# Nanobody substitutions against a Eubacteriales DNA repair protein

The target is a DNA repair protein from Eubacteriales: MKEVQICQVIYKDIKVNRSTAPMIRGYFANKYNEIEQMHNHKDNKFIYRYPHIQYKVLNNNPVLLGIEDGAKIIQENDIFLDDVIKIGQQEFESNQREISLKKVKLGVSDEIMKYKFITPWLALNQNNIKKYTAADLIEKEEILKRVLIGNILSFSKGMDYTVDETIKVKLDLNQIDVKFKQKEMLAFIGEFFINFEIPDNFAIGKGISRGFGTVKKI

The starting nanobody, numbered sequentially rather than by an antibody scheme: QVQLVESGGGLVQPGGSLRLSCAASGFSLTERRVSWVRQAPGEGFEWVSSIEPSGEVYDGDSAKGRFTTSRDDAKNTLYLQMSNLQPEDTGVYYCATKESKPDKPGKSSWGQGTQVTVSS

Folding the sequences together gives this model.
């Protein structure tokens, strides 16, 4: 198990659709454009394999999640004191924000835990979409299990955590269509079981910094 | 120029009370939102409460039911009345404000802070 520091800001008095998470990222990354962690790029390359600042919509509220130095950046730039944000062409004034700073644990567990995707999981990419689409029902599930395990391994590597035990997964997911960067893509929602501790509101898969693939223990 | 000066901190026993003050100059408390923020030893900042230009108060989870935020417009002074203090409330208490700039980071102004220590 590894412990990481997080800072979470929830805009309790702003209501928006889940689909606006990419616009929330666009706003903050542009406003704080001199801070490379806000968009996770330096010299046209990713700074972190797993984004340290993520933008989400949870329960119709905008949410910023900062991890490790991302948590420090939210604090040190007083981002939680900003009272106006733009989402698309709309300005929102926020008078009520929930701010939390805490340490959370991640890693392989002796127990099987149940999780829910509270935002759609972008599991598929250019390399596996055709194989998935052509596969029968049994093969589709096996593909998704391997993708989920791969996502956990990539997440672990991005958090400097070595997985040296077998990851066990059982899926209970439904396929849905979503838009990502103006393109329709297959995504998945529902539940899964895994012997791995994933902190609440962390994300896996594609589009992590744009609010996709967010999980919560249930 | 914007200045904020906190006072009223001290050492109290668990269950005790303190009243913090924040004297503002360079602007009126009726013009800008001002927040109470605290920092426990070795921790980051925690938002405690805010007061709007209108006088409306918004409380964070740590303040609800125990702390009362108010202001005196004639003295341009913000107050935090703290009751039933616990060791977890130990930290430096700041008042802070930030310029409202939707397209660029606004300038933050913080006081020097006042130390609150709750120990038995």
């Amino acid at each position: 198990m590894k412990e990481v520091q997080i800072c979470q800001v929830i805009y309790k008095d702003i209501k928006v659709n889940r689909s606006t998470a990419p616009m929330i990222r666009g706003y903050f990354a542009n406003k704080y454009n001199e801070i490379e962690q806000m968009h996770n790029h330096k010299d046209n390359k990713f700074i972190y394999r797993y984004p340290h600042i993520q933008y989400k919509v949870l329960n119709n509220n905008p949410v910023l999640l900062g991890i490790e130095d991302g948590a420090k950046i939210i604090q040190e730039n007083d981002i939680f004191l900003d009272d106006v944000i733009k989402i698309g062409q709309q300005e929102f004034e926020s008078n009520q924000r929930e701010i939390s700073l805490k340490k959370v644990k991640l890693g392989v567990s002796d127990e099987i835990m149940k999780y829910k995707f509270i935002t759609p999981w972008l599991a598929l990419n250019q390399n596996n979409i055709k194989k998935y689409t052509a596969a029968d029902l049994i093969e589709k599930e096996e593909i998704l299990k391997r993708v989920l395990i791969g996502n956990i391994l990539s997440f672990s590597k991005g958090m400097d955590y070595t997985v040296d035990e077998t990851i066990k997964v059982k899926l209970d997911l439904n396929q849905i269509d979503v838009k990502f960067k103006q393109k329709e893509m297959l995504a998945f929602i529902g539940e899964f079981f895994i012997n791995f501790e994933i902190p609440d509101n962390f994300a896996i898969g594609k589009g992590i910094s744009r609010g996709f693939g967010t999980v919560k223990k249930i | 120029q914007v200045q904020l000066v906190e006072s009223g901190g001290g050492l109290v026993q668990p269950g005790g009370s303190l009243r913090l003050s924040c004297a503002a100059s360079g602007f009126s408390l009726t013009e800008r939102r001002v927040s109470w923020v605290r920092q426990a030893p070795g921790e980051g900042f925690e938002w405690v409460s805010s007061i709007e230009p209108s006088g409306e108060v918004y409380d964070g989870d740590s303040a609800k039911g125990r702390f009362t935020t108010s202001r005196d417009d004639a003295k341009n002074t913000l107050y935090l009345q703290m009751s039933n203090l616990q060791p977890e409330d130990t930290g430096v208490y700041y008042c802070a404000t930030k310029e409202s700039k939707p397209d660029k980071p606004g300038k933050s102004s913080w006081g020097q802070g006042t130390q609150v220590t709750v120990s038995s």

All structures here are predicted, and each effect comes from comparing modelled interfaces, not from measurement.

## Around the three CDR loops

What does Y58F do in CDR2, where the binder's Tyr58 rests against the target's Asn95 and Gln96?

Result: Computed binding is about the same, so the starting design remains the reference, the best design so far, on which each round builds. Phe58 touches the same residues, suggesting that the hydroxyl adds little.

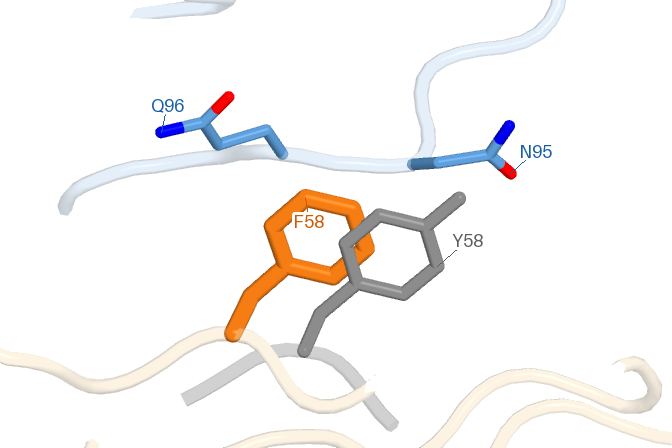
Y58F beside target Asn95 and Gln96, with the old side chain gray, the new one orange and the target's residues blue. These views use one predicted model apiece and draw its polar contacts as dashes; the text counts only contacts that most of the models share.

What happens when S108A replaces the CDR3 serine that hydrogen-bonds to target Asp78?

Result: There is no clear predicted gain or loss, and the serine stays. Ala108 lies against Asp78, while contacts shift around binder Arg33 and Trp47. The serine's hydrogen bond appears dispensable.

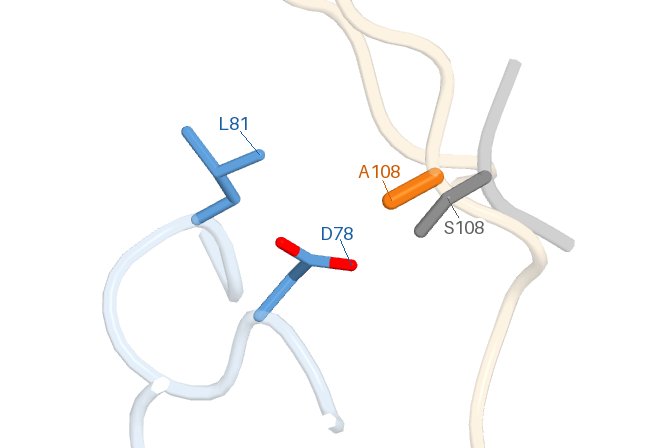
S108A with target Asp78 and Leu81.

In CDR1, Arg33 hydrogen-bonds to the target backbone at Ser94 and Asn95, close to the target's likewise positive Arg97. How does R33P fare?

Result: The modelled interaction holds level, and the reference stands. Pro33 only grazes target Asp83. Losing hydrogen bonds and relieving charge repulsion may roughly cancel.

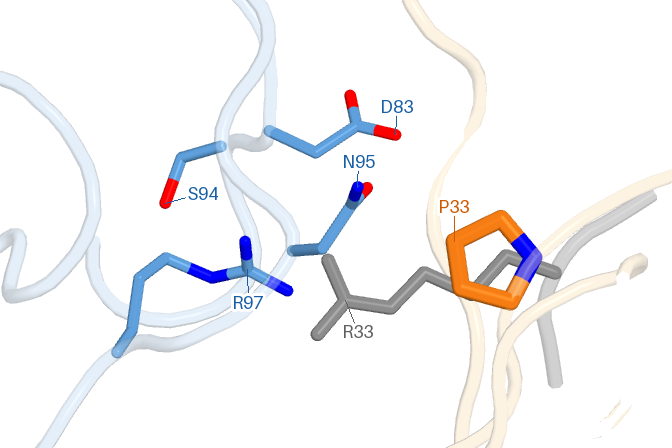
R33P near target Asp83, Ser94, Asn95 and Arg97.

CDR2's Glu52 touches target Asn95 and sits near another negative charge, target Glu93. What follows from E52N?

Result: Computed binding goes up, and this design becomes the reference. Asn52 has no persistent target contact here, but binder Arg33 gains a hydrogen bond to Asn95. Removing a negative charge beside Glu93 is a plausible reason.

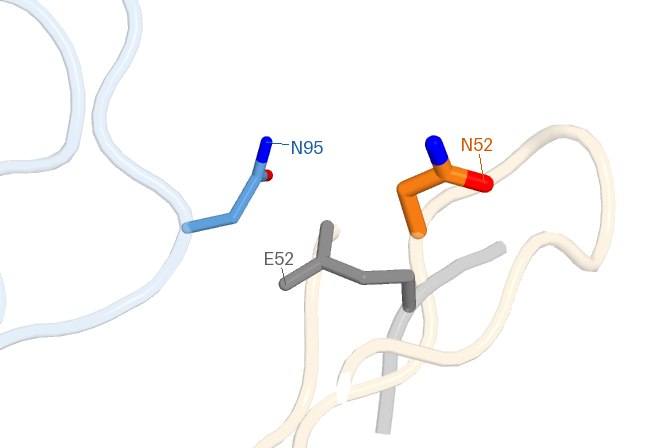
E52N beside target Asn95.

## CDR3 and position 58 of CDR2

What do Y58N, K98I and P102Q do together? Binder Tyr58 touches target Asn95, and Pro102's backbone hydrogen-bonds to target Tyr27. Binder Lys98 lies against the target's Leu81, forms a salt bridge with its Asp82, and hydrogen-bonds to its Tyr32 and the backbone of Asn77 and Asp78.

Result: The predicted loss is large, and none is kept. Ile98 touches Leu81 and Asp82 but cannot make lysine's polar bonds. Asn58 only skims the target, Gln102 keeps the backbone bond and meets target Val84 and Glu91, and binder Asp103 loses its salt bridge to target Lys86. Losing the lysine is a likely contributor, though this round cannot separate the substitutions.

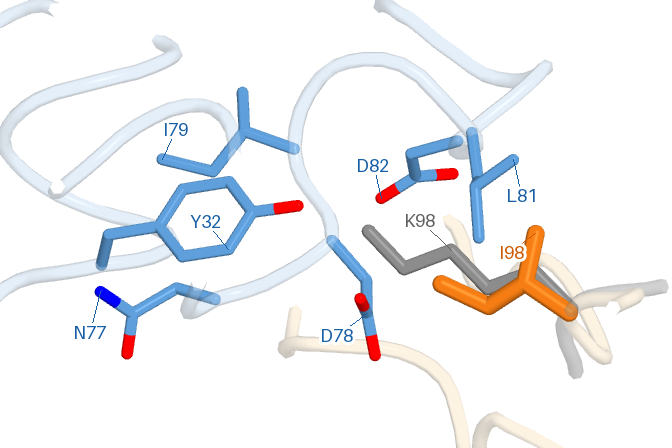
K98I among target Tyr32, Asn77, Asp78, Leu81 and Asp82.

How does D103Y affect the design, given the binder aspartate's salt bridge with target Lys86?

Result: Predicted binding is essentially unchanged, and Asp103 stays. Tyr103 hydrogen-bonds to Lys86 and lies against it, which may compensate for the missing charge pair.

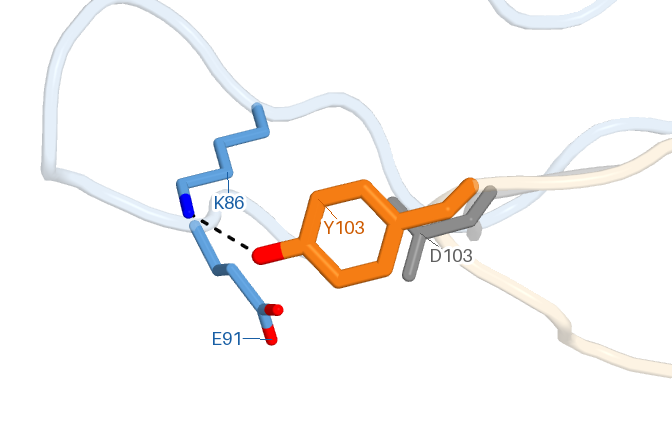
D103Y with target Lys86 and Glu91.

What about combining Y58D, T97Y and P102E? Binder Tyr58 touches target Asn95, Thr97 brushes target Leu81, and Pro102 bonds through its backbone to target Tyr27.

Result: The modelled interaction gets much weaker, and the set is dropped. Glu102 loses the Tyr27 bond and sits near target Glu91. Asp58 touches target Gln96 and bonds to the backbone of target Arg97, while Tyr97 finds no lasting partner. Binder Asp103's salt bridge also disappears. Repulsion between the glutamates may contribute, but no substitution is isolated.

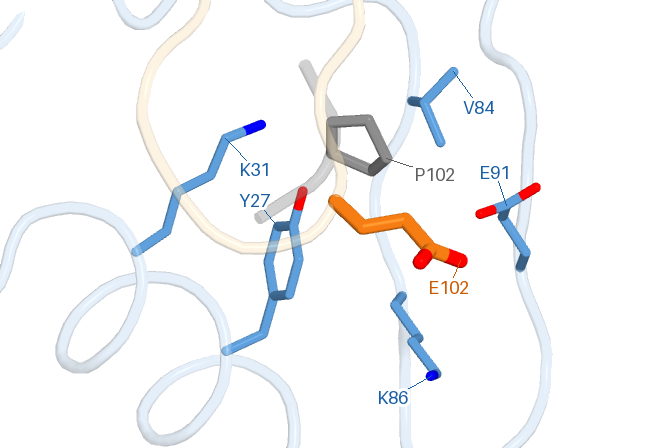
P102E near target Tyr27, Val84, Lys86 and Glu91.

What does K98W do alone, replacing the lysine bonded to target Tyr32, Asp82 and the backbone of Asn77 and Asp78?

Result: The variant is a poorer predicted binder and is set aside. Trp98 lies against target Asp78, Leu81 and Asp82, but lysine's polar bonds are gone, as is binder Asp103's salt bridge. Bulk seems a poor replacement for a positive amine among these oxygen atoms.

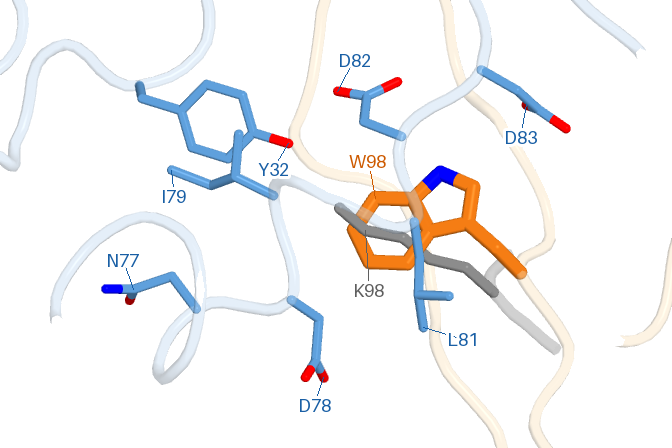
K98W among target Tyr32, Asn77, Asp78, Leu81 and Asp82.

## CDR1 and CDR2

What comes of S28T, R33T and S54K together? Neither serine contacts the target consistently. Binder Arg33 now forms salt bridges with target Asp83 and Glu93 and hydrogen-bonds to Asn95, still close to target Arg97.

Result: The combination is predicted to strengthen binding, and all three join E52N in the reference. Thr33 hydrogen-bonds to Asp83, while Thr28 and Lys54 have no regular partners. Threonine may avoid repulsion from Arg97 while offering a polar bond that proline cannot. Lys54 could also help through longer-range attraction to acidic residues, so the credit remains uncertain.

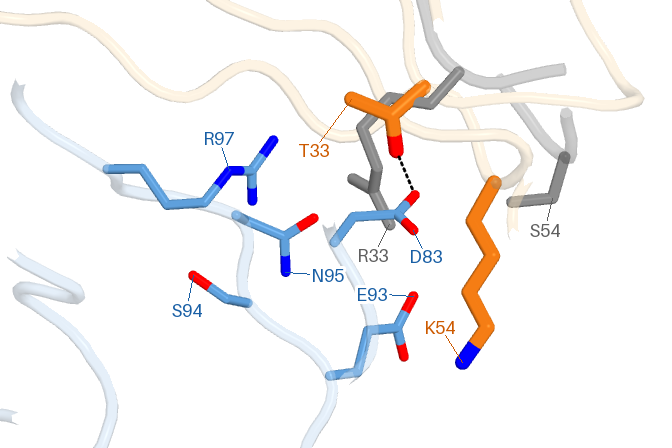
R33T and S54K with target Asp83, Glu93, Asn95 and Arg97.

## The base of CDR3

Binder Lys98 still engages target Tyr32, Asp82 and the backbone of Asn77 and Asp78. What is the effect of K98R?

Result: Computed binding goes down, so lysine stays. Arg98 bonds to the same partners, so its own contacts do not explain the loss. Elsewhere, binder Thr33 loses target Asp83 and binder Trp47 loses target Gln96, hinting that the larger charged group shifts the fit.

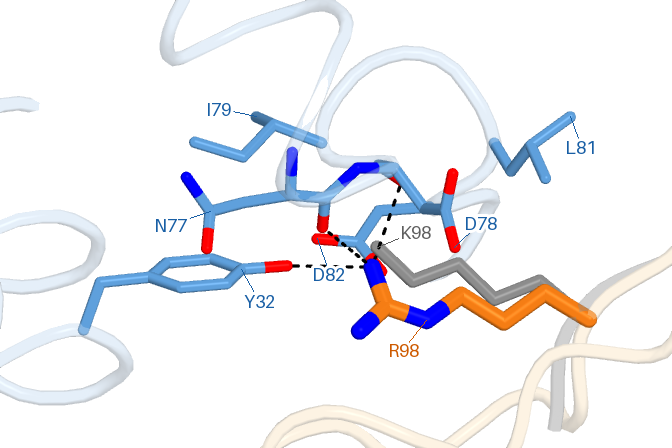
K98R among target Tyr32, Asn77, Asp78, Leu81 and Asp82.

And what if K98N puts an amide in place of that lysine, with its hydrogen bonds and salt bridge?

Result: A large predicted loss leaves the reference unchanged. Asn98 touches target Leu81 and hydrogen-bonds to Asp82, but misses Tyr32 and the target backbone. Binder Ser100 and Asp103 also lose their bonds to target Asp83 and Lys86, respectively. Taken together, the variants suggest that this site favors lysine's combination of reach, charge and compact tip.

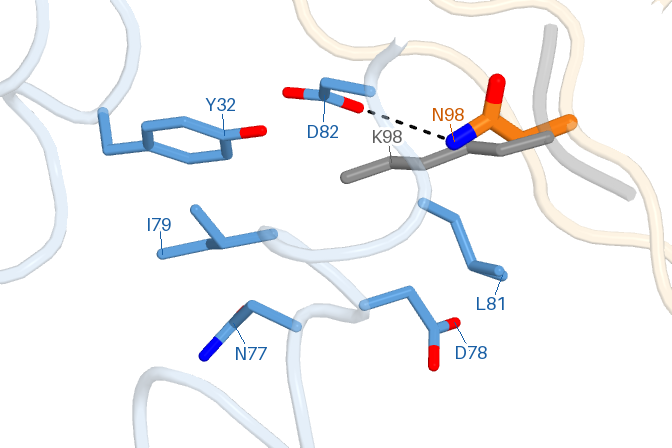
K98N among target Tyr32, Asn77, Asp78, Leu81 and Asp82.

The binder's Ala96 sits against target Leu81. How does A96L change things?

Result: This is a far poorer predicted binder, and alanine is retained. Leu96 still touches Leu81, but framework Val37 loses contact with target Phe80. The larger side chain probably crowds this hydrophobic patch and displaces its neighbors.

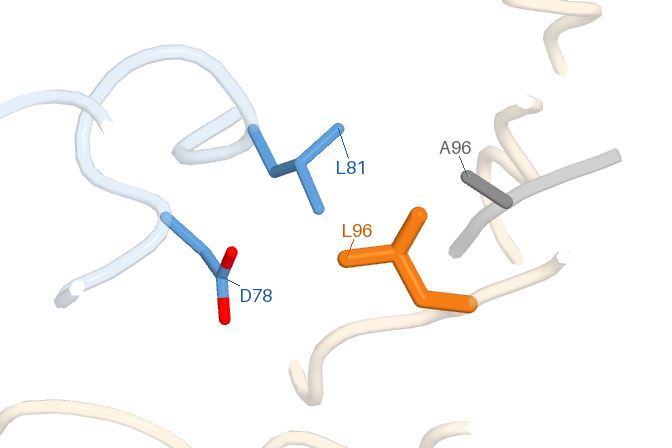
A96L beside target Asp78 and Leu81.

## Further along CDR3, and position 33 of CDR1

What does P102A do, where the binder's proline touches target Val84 and bonds through its backbone to target Tyr27?

Result: It is predicted to weaken binding and is not kept. Ala102 preserves the Tyr27 bond but touches target Lys86 instead of Val84. Proline's ring may both fit against Val84 and steady the loop.

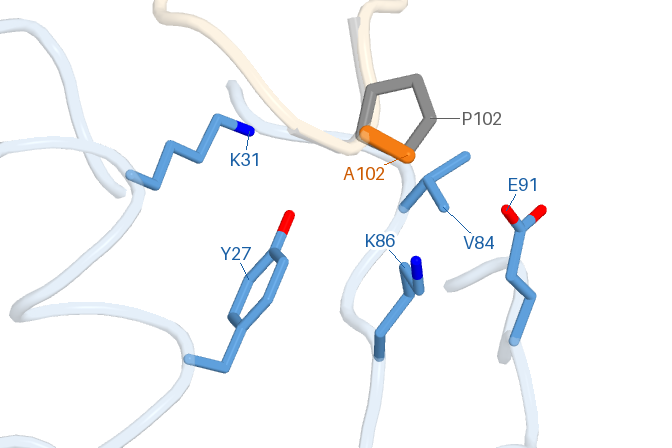
P102A near target Tyr27, Val84 and Lys86.

How do T33R, K101E and S108K fare together? Binder Thr33 hydrogen-bonds to target Asp83, Lys101's backbone to target Lys31, and Ser108 to target Asp78.

Result: The modelled interaction gets weaker, and the reference stands. Arg33 and Lys108 form salt bridges with Asp83 and Asp78, respectively, and Glu101 keeps the backbone bond. Arg33 again lies near target Arg97, but the contacts do not settle which substitution is responsible.

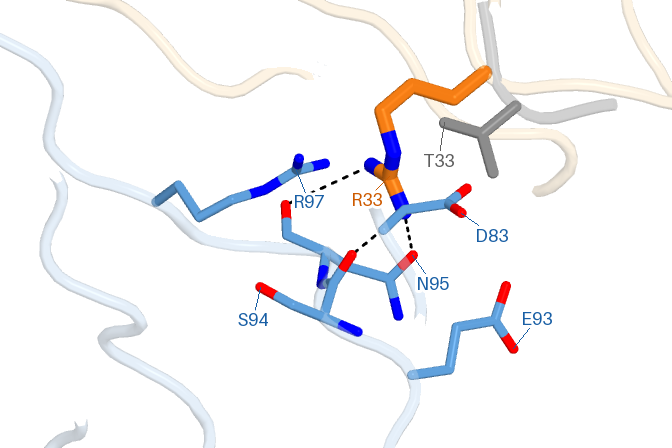
T33R near target Asp83, Ser94, Asn95 and Arg97.

What happens when D103G removes the binder side chain paired with target Lys86?

Result: Computed binding falls, so aspartate stays. Gly103 only brushes target Lys31, while binder Pro102 and Thr33 lose their hydrogen bonds to the target. Since tyrosine is tolerated here, the likely cost is lost contact with Lys86 or a looser loop, more than the charge itself.

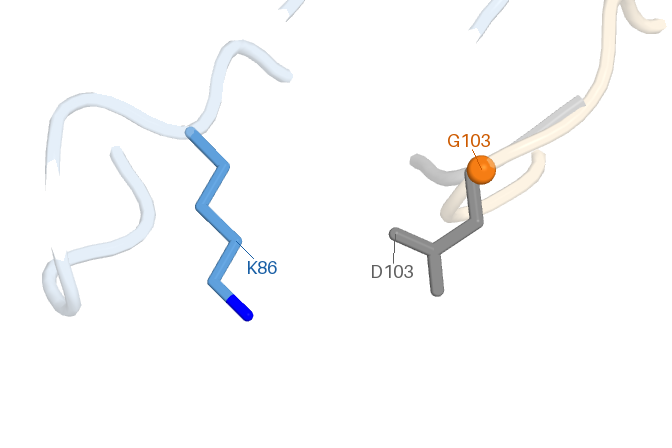
D103G beside target Lys86.

## The interface as a whole

The overall best design carries S28T, R33T, E52N and S54K: QVQLVESGGGLVQPGGSLRLSCAASGFTLTERTVSWVRQAPGEGFEWVSSINPKGEVYDGDSAKGRFTTSRDDAKNTLYLQMSNLQPEDTGVYYCATKESKPDKPGKSSWGQGTQVTVSS

It is a better predicted binder than the start, with moderate confidence in its modelled interface.

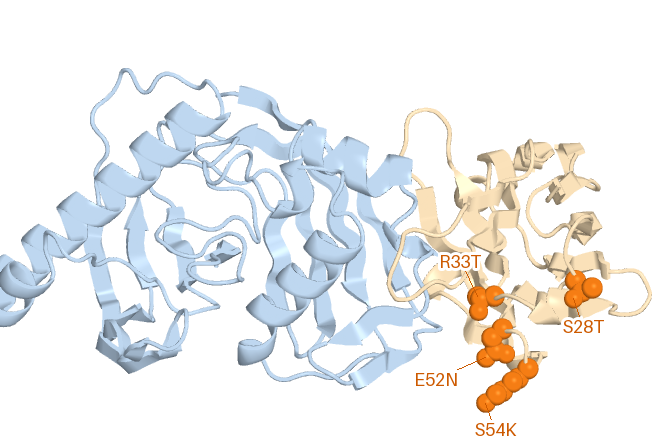
The final complex, with the target pale blue, the binder pale orange and side chains that differ from the start as orange spheres.

What does this target want from a binder? The predictions most clearly favor lysine at binder position 98, reaching target Tyr32, Asp82 and the backbone of Asn77 and Asp78. Nearby, a small Ala96 and the framework's Val37 and Trp110 cover target Phe80 and Leu81, although those framework positions are untested. Further along CDR3, the models favor proline at 102 and a side chain at 103, aspartate or tyrosine, that engages target Lys86.

In the other loops, they favor neutral asparagine over glutamate at 52. Threonine at 33 bonds to target Asp83, but its predicted gain appears only alongside Thr28 and Lys54. Binder position 58 accepts tyrosine or phenylalanine, and 108 accepts serine or alanine.

The predictions argue against replacing Lys98, even with arginine, and against leucine's bulk at 96, alanine at 102, glycine at 103 and, probably, acidic side chains near target Glu91 or Glu93.